A tryptophan on a surface loop was the most distinctive residue of this site, which belongs to a cyclophilin-like domain-containing protein from Gammaproteobacteria. The binder was a nanobody. All structures and outcomes here are predictions from modeling, and none was tested by experiment.

Target: MKSLSMAGTLRRLCFVLAVQGSVGSVMAQAESSSTKEDAVNTETEIILDIDGSIVHVSLEDSAATRDFLAQLPLTLSFGDYHGIEKVSDLPSRLSTEGAPAGFDPQVGSFTYYAPWGNLAIFYRDFGYSRSLVNLGTVTSGLEHLSQSDSFTATISVAR

Starting nanobody: QVQLQESGGGLVQPGGSLRLSCAASGRIDSRTILGWFRQAPGKGREFVASISWSLDYTDYTDSVKGRFTISRDNAKNTMYLQMNNLKPEDTATYYCARVSRLLSPDGESGADHWGQGTQVTVSS

The predicted pose of the binder on its target:
């Protein structure tokens, strides 16, 4: 993945010519410069708004998450699945290209179950499930997922 | 509860074909996922293929992609596995089962309501 593309915000100059010696210094333009580099990172964070209670989720970059992000914003009804996870059908299926055959979710895993075409957000631990695709992880507000058997959430990109 | 029964196994030469059937009785609904699993001697059961009863979704383990095709006939409550270009490594007892997310994993998504199995032997 290209997870480590933190461009840092530095700037700089090229200085390579000299026959030898001074070559390395060129990269010194540290920069990074489109500095506010910024806003690009906001595409990987989403929120679920449950009647004003906010759940934050960090998404990894994958074919599935790109398809998911393309559907946002969404307002979805979530139901409980056996006291382990909250589920909601998506309006459109996600690509599973490049995904592992399955995933072992943990508390806070934000996932997609391909056989049913639904989001599955875990608030309890569970075992390995084939065809479960990791999309990311709840980073705050997890407690809002387990306070009722069902809820409606508006899901949008943060900012 | 759903009950599943396999048929169609047999002895075949490498490169041959067989078609397995899994007849289902009892409750099947739009959330049902049925699957084929196989167990070679001395090994655990491994996932082969699965199909959604209502959605356009199928899945296959890598070693059978392009050779096996899973299908269903909802009117007959029957799932099929067409196995082409069979190899000795495909020799196993084949089971159909309901794929379940609630069962303890055995390395697969979990499955229950196992059929009795049908033997497939690929031998030159």
């Amino acid at each position: 993945m290209k997870s480590l593309s933190m461009a840092g915000t530095l700037r700089r100059l090229c200085f390579v010519l000299a026959v030898q010696g001074s070559v390395g210094s060129v990269m010194a333009q540290a920069e990074s410069s489109s500095t506010k580099e910024d806003a690009v990172n906001t595409e990987t964070e989403i929120i679920l708004d449950i009647d004003g209670s906010i759940v934050h989720v960090s998404l990894e970059d994958s074919a599935a998450t790109r398809d998911f992000l393309a559907q946002l914003p969404l307002t979805l009804s979530f139901g409980d699945y056996h006291g382990i996870e909250k589920v909601s059908d998506l309006p459109s299926r996600l690509s599973t290209e490049g995904a592992p055959a399955g995933f072992d979710p943990q508390v806070g895993s934000f996932t997609y179950y391909a056989p049913w075409g639904n989001l599955a957000i875990f608030y309890r631990d569970f075992g390995y499930s084939r065809s479960l695709v990791n999309l990311g992880t709840v980073t705050s507000g997890l407690e809002h997922l387990s306070q009722s058997d069902s809820f409606t959430a508006t899901i949008s990109v943060a900012r | 509860q759903v009950q599943l029964q396999e048929s169609g196994g047999g002895l075949v030469q490498p490169g041959g074909s067989l078609r397995l059937s899994c007849a289902a009785s009892g409750r099947i609904d739009s959330r049902t996922i049925l699957g084929w699993f196989r167990q070679a001697p001395g090994k655990g059961r491994e996932f082969v293929a699965s199909i959604s009863w209502s959605l356009d979704y199928t899945d296959y383990t890598d070693s059978v992609k392009g050779r096996f095709t899973i299908s269903r006939d909802n009117a007959k409550n029957t799932m099929y596995l067409q196995m082409n270009n069979l190899k000795p490594e495909d020799t196993a007892t084949y089971y159909c089962a309901r794929v379940s997310r609630l069962l303890s994993p055995d390395g697969e998504s979990g499955a229950d309501h196992w059929g009795q199995g049908t033997q497939v032997t690929v031998s030159s």

Numbering runs sequentially along each chain, without an antibody scheme. At the start, the target's Trp116 was flanked by the nanobody's Arg31 and Ile33 (CDR1), Leu55 (CDR2) and Arg101 (CDR3). Nearby, the target's Arg130 met Asp59 of CDR2 and the framework residues Phe47 and Tyr60. Each step was compared with the template, the best design up to that point.

The first step, R101V with S109Q in CDR3, made predicted binding weaker. Val101 still lay against the target's Tyr81, Tyr113 and Trp116, but could not replace the arginine's salt bridge to Glu85. Neither residue at 109 made a lasting contact, so the lost charge pair was the likelier cause.

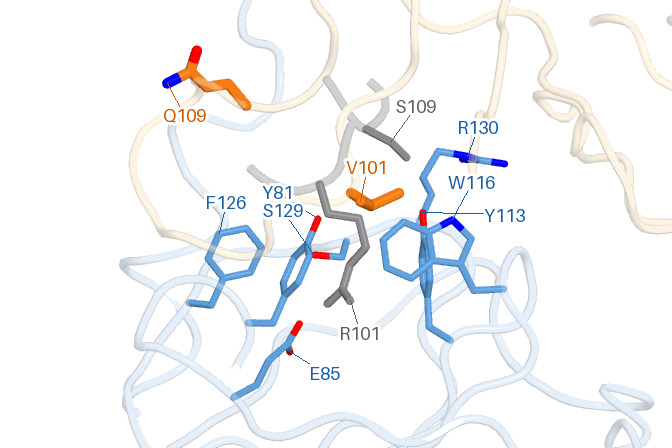
R101V and S109Q near the target's Glu85 and Trp116, with old side chains gray, new ones orange and target residues blue. These views use one predicted model apiece and draw its polar contacts as dashes; the discussion ignores those that don't recur across predictions.

S52N with D59S, both in CDR2, gave what was predicted to be a far worse binder. No reliable complex emerged. Ser52 had only grazed the target's Pro115, whereas Asp59 had formed a salt bridge with Arg130 and a hydrogen bond with Ser131. Removing that charge was a plausible cause, though crowding by Asn52 could have contributed.

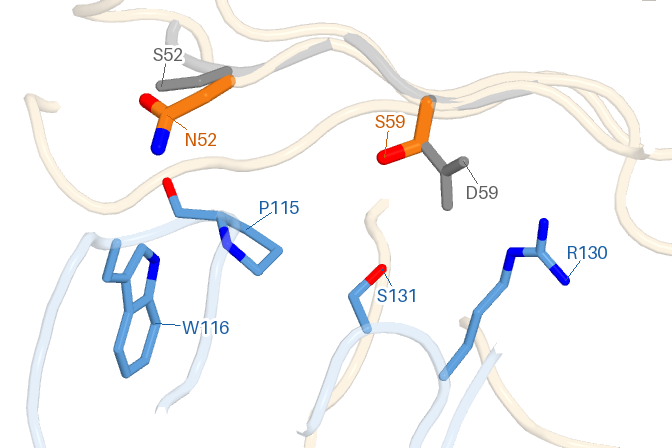
S52N and D59S laid onto the earlier pose, beside the target's Pro115, Arg130 and Ser131.

D59E was modeled next, and appeared to leave binding unaffected. Glutamate kept both polar links to the target's Arg130 and Ser131 and also leaned on the arginine. The site apparently accepted either length of acidic side chain. The template kept Asp59.

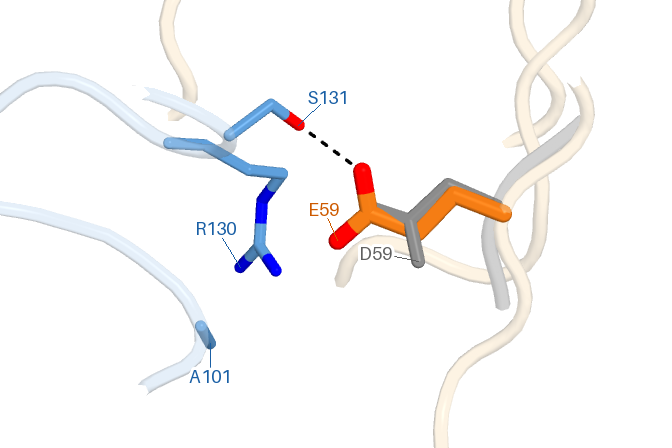
D59E beside the target's Arg130 and Ser131.

The R31V, S109F variant was predicted to bind far worse. It could not be placed on the target with confidence. Arg31 had paired with the target's Asp89 and held Trp116 through packing and a backbone hydrogen bond. Valine could not supply the charge, but a bulky ring had also arrived at 109, and the two effects could not be separated.

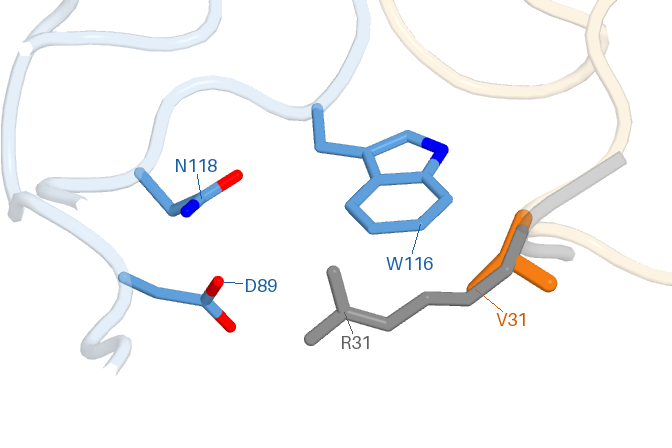
R31V near the target's Asp89 and Trp116.

L103Y with P105E, in CDR3, made no real difference to predicted binding. Tyr103 rested on the target's Phe126 and Gly127, where leucine had only brushed Phe126, and position 105 stayed free of the target. The added contact brought no net benefit, and neither substitution was kept.

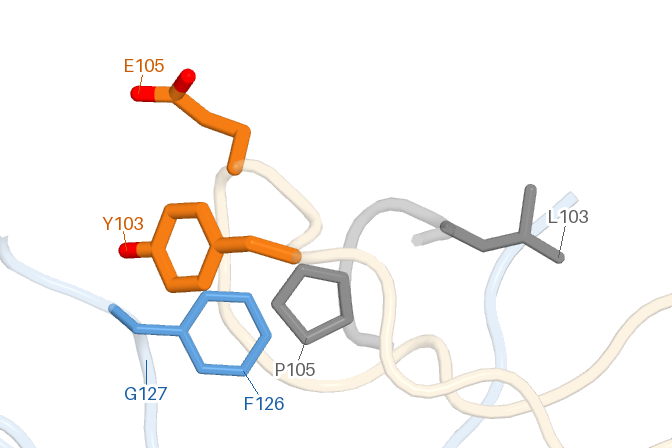
L103Y and P105E near the target's Phe126 and Gly127.

S54K with Y57F, in CDR2, gave a better binder in the predictions. Phe57 stayed on the target's Ala114 and Pro115, left Arg93, and packed against Ser131 where the tyrosine had hydrogen-bonded to it. Lys54, like the serine before it, had no stable partner. Meanwhile the nanobody's Ile33 reached Tyr113, and its Ser52 bonded to the backbone of Pro115. The binder may have settled more closely onto this loop, though neither substitution could be credited alone. This design became the template.

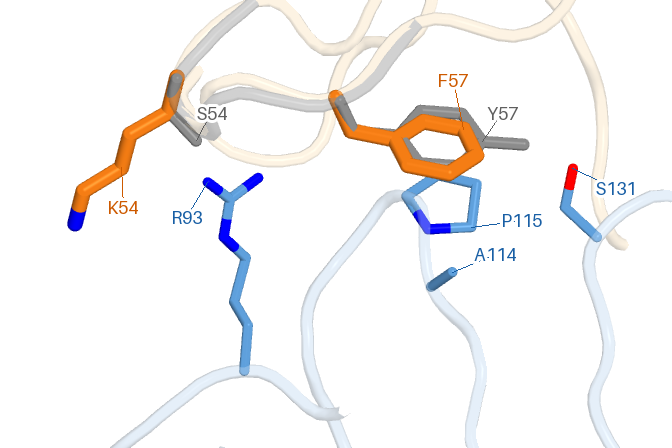
S54K and Y57F near the target's Arg93, Ala114, Pro115 and Ser131.

Modeled on its own, S109T appeared to leave binding unchanged. Threonine just reached the target's Arg130, and the nanobody's Arg101 traded contact with Trp116 for Ser129. These small adjustments did not displace the template.

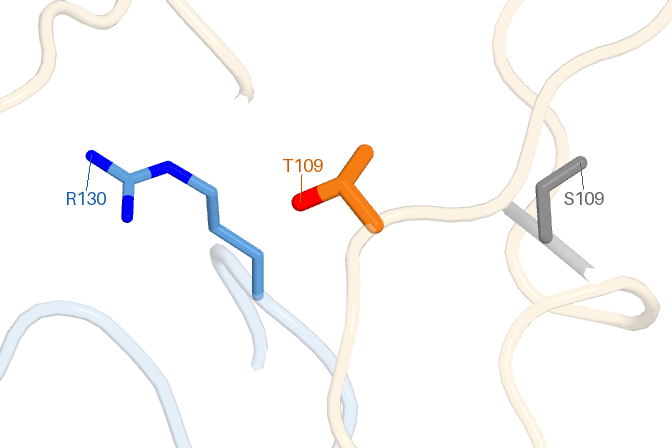
S109T beside the target's Arg130.

The I33V, E108D variant was expected to bind about equally well. The shorter Val33 kept the target's Pro115 but lost Tyr113 and Trp116, and the pose shifted. Neither acid at 108 engaged the target. The contacts did not explain why the lost packing cost so little, and the pair was set aside.

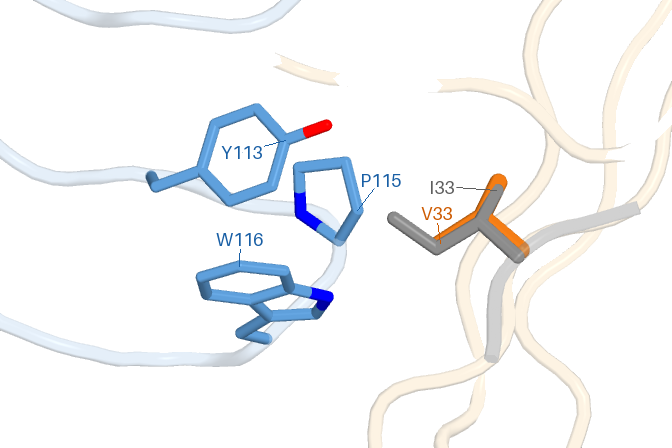
I33V beside the target's Tyr113, Pro115 and Trp116.

E108G with S109T made predicted binding stronger. Gly108 came just within reach of the target's Tyr128, and Thr109 of Arg130. Elsewhere in CDR3, Arg101 moved from Trp116 to Phe126 and Ser129, and Pro105 settled on Phe126. Since S109T alone had been neutral, the gain pointed to glycine, perhaps helped by the threonine. With no side chain and more backbone freedom, it plausibly let the loop lie closer to the target. Both substitutions entered the template.

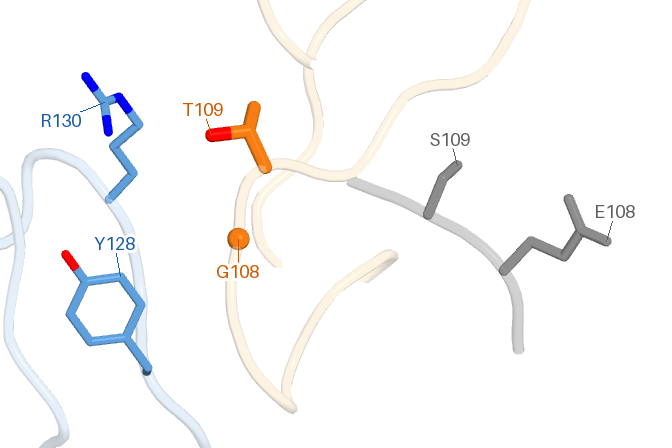
E108G and S109T near the target's Tyr128 and Arg130.

R31K with G108F gave what was computed to be a worse binder. Lys31 reproduced the arginine's contacts with the target's Asp89 and Trp116, while Phe108 found no partner. The nanobody's Leu102 and Pro105 both left Phe126, and the backbone hydrogen bond between Pro105 and the target's Gly127 broke. With the losses concentrated in CDR3, replacing the glycine looked the more likely cause.

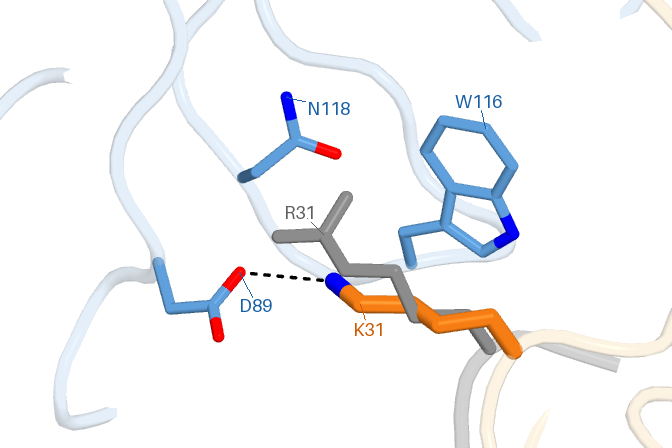
R31K near the target's Asp89 and Trp116.

In the model, L102R with G107M appeared to impair binding. Leu102 had nestled among the target's Tyr81, His82 and Phe126, whereas arginine only skimmed Phe126. Met107 lost the glycine's faint contact with Tyr128, and the nanobody's Arg101 and Pro105 both came off Phe126. A charged side chain may have suited this aromatic patch poorly, or methionine may have disturbed the loop.

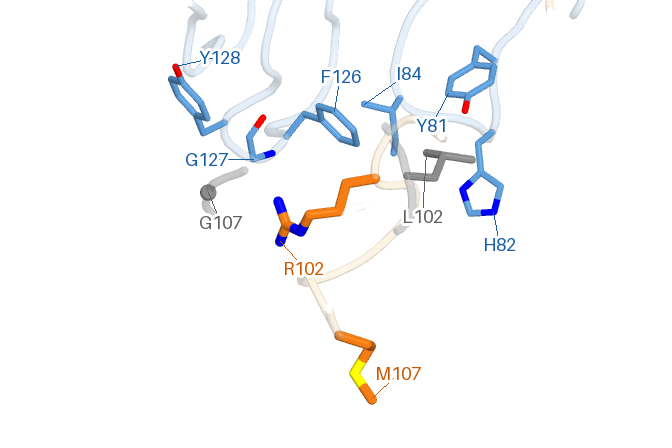
L102R and G107M near the target's Tyr81, His82, Phe126 and Tyr128.

The R101Y variant was predicted to bind worse. Tyrosine packed against the target's Tyr81, Glu85, Tyr113 and Trp116, but offered Glu85 only a hydrogen bond in place of the salt bridge. The nanobody's Pro105 also lost its hold on Phe126 and Gly127, and its Asp56 lost a backbone hydrogen bond to Arg93. As with valine, packing apparently could not make up for the positive charge.

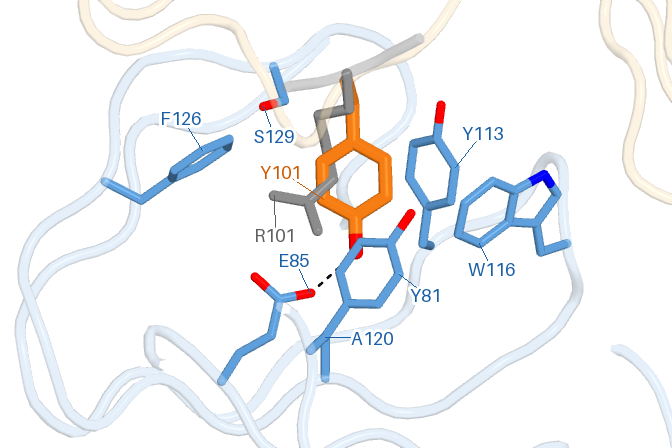
R101Y among the target's Tyr81, Glu85, Tyr113 and Trp116.

L102G made predicted binding weaker. Glycine gave up the leucine's fit against the target's Tyr81, His82 and Phe126, leaving only glancing contacts. The nanobody's Arg101 and Leu103 took over Tyr81 and His82 respectively, but the bond from Pro105 to the target's Gly127 was lost. This single substitution suggested that the leucine both covered the aromatic patch and steadied CDR3.

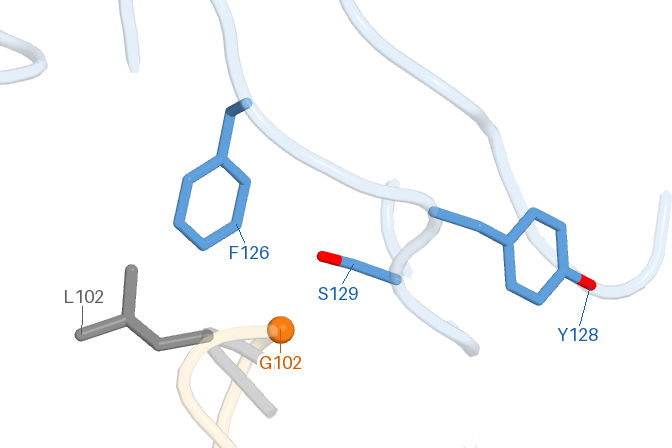
L102G near the target's Phe126, Tyr128 and Ser129.

D59N with R101L gave a far worse binder in the predictions. The model found no dependable pose. Both substitutions removed a charge, leaving the target's Arg130 and Glu85 without their salt-bridge partners. Their shares of the loss were unknown, but it agreed with the earlier uncharged replacements at both positions.

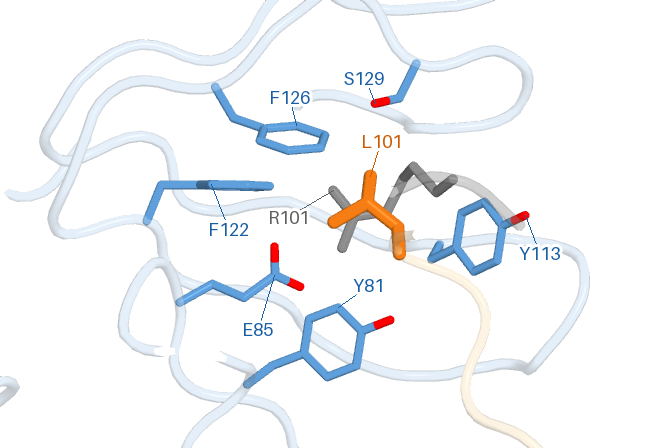
R101L near the target's Glu85, Tyr113 and Phe126.

R31I was then modeled, and appeared to enhance binding greatly. Ile31 kept the packing and backbone hydrogen bond with the target's Trp116 but gave up the salt bridge to Asp89. The nanobody's Lys54 took over that salt bridge and also bonded to the backbone of Trp116. Its Ser52 now packed against Pro115, although its Asp56 lost the bond to Arg93. Isoleucine seemingly provided a hydrophobic neighbor for the tryptophan while clearing the way for the lysine. The earlier valine variant had lacked Lys54 and carried Phe109, either of which could explain its different fate. R31I was kept.

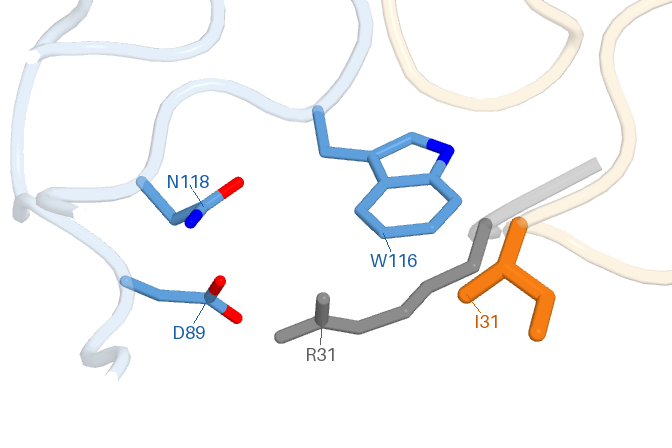
R31I near the target's Asp89 and Trp116.

That design was the best overall. It carried R31I, S54K, Y57F, E108G and S109T, had a confidently modeled interface, and was predicted to bind far better than the starting nanobody.

Final nanobody: QVQLQESGGGLVQPGGSLRLSCAASGRIDSITILGWFRQAPGKGREFVASISWKLDFTDYTDSVKGRFTISRDNAKNTMYLQMNNLKPEDTATYYCARVSRLLSPDGGTGADHWGQGTQVTVSS

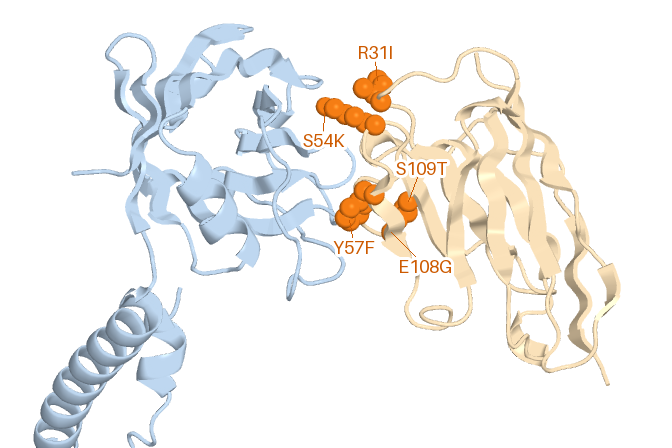
The final complex, with the target pale blue, the nanobody pale orange and the substituted side chains as orange spheres.

The predictions favored a binder that surrounded the target's Ala114, Pro115 and Trp116 with hydrophobic side chains, here Ile31, Ile33, Leu55 and Phe57, with valine apparently tolerated at 33. Three charged target residues were best met by opposite charges: Arg130 by an acid at 59, Glu85 by Arg101, and Asp89 by a basic residue, preferably Lys54 with isoleucine at 31. In CDR3, the models preferred Leu102 against the target's Tyr81, His82 and Phe126, and glycine at 108, which seemed to let Pro105 reach Phe126 and Gly127. They argued against removing the charge at 59 or 101 and against stripping away the side chain at 102. Arginine at 102 and bulky residues at 107 to 109 also looked unfavorable, though these were only tried alongside other substitutions.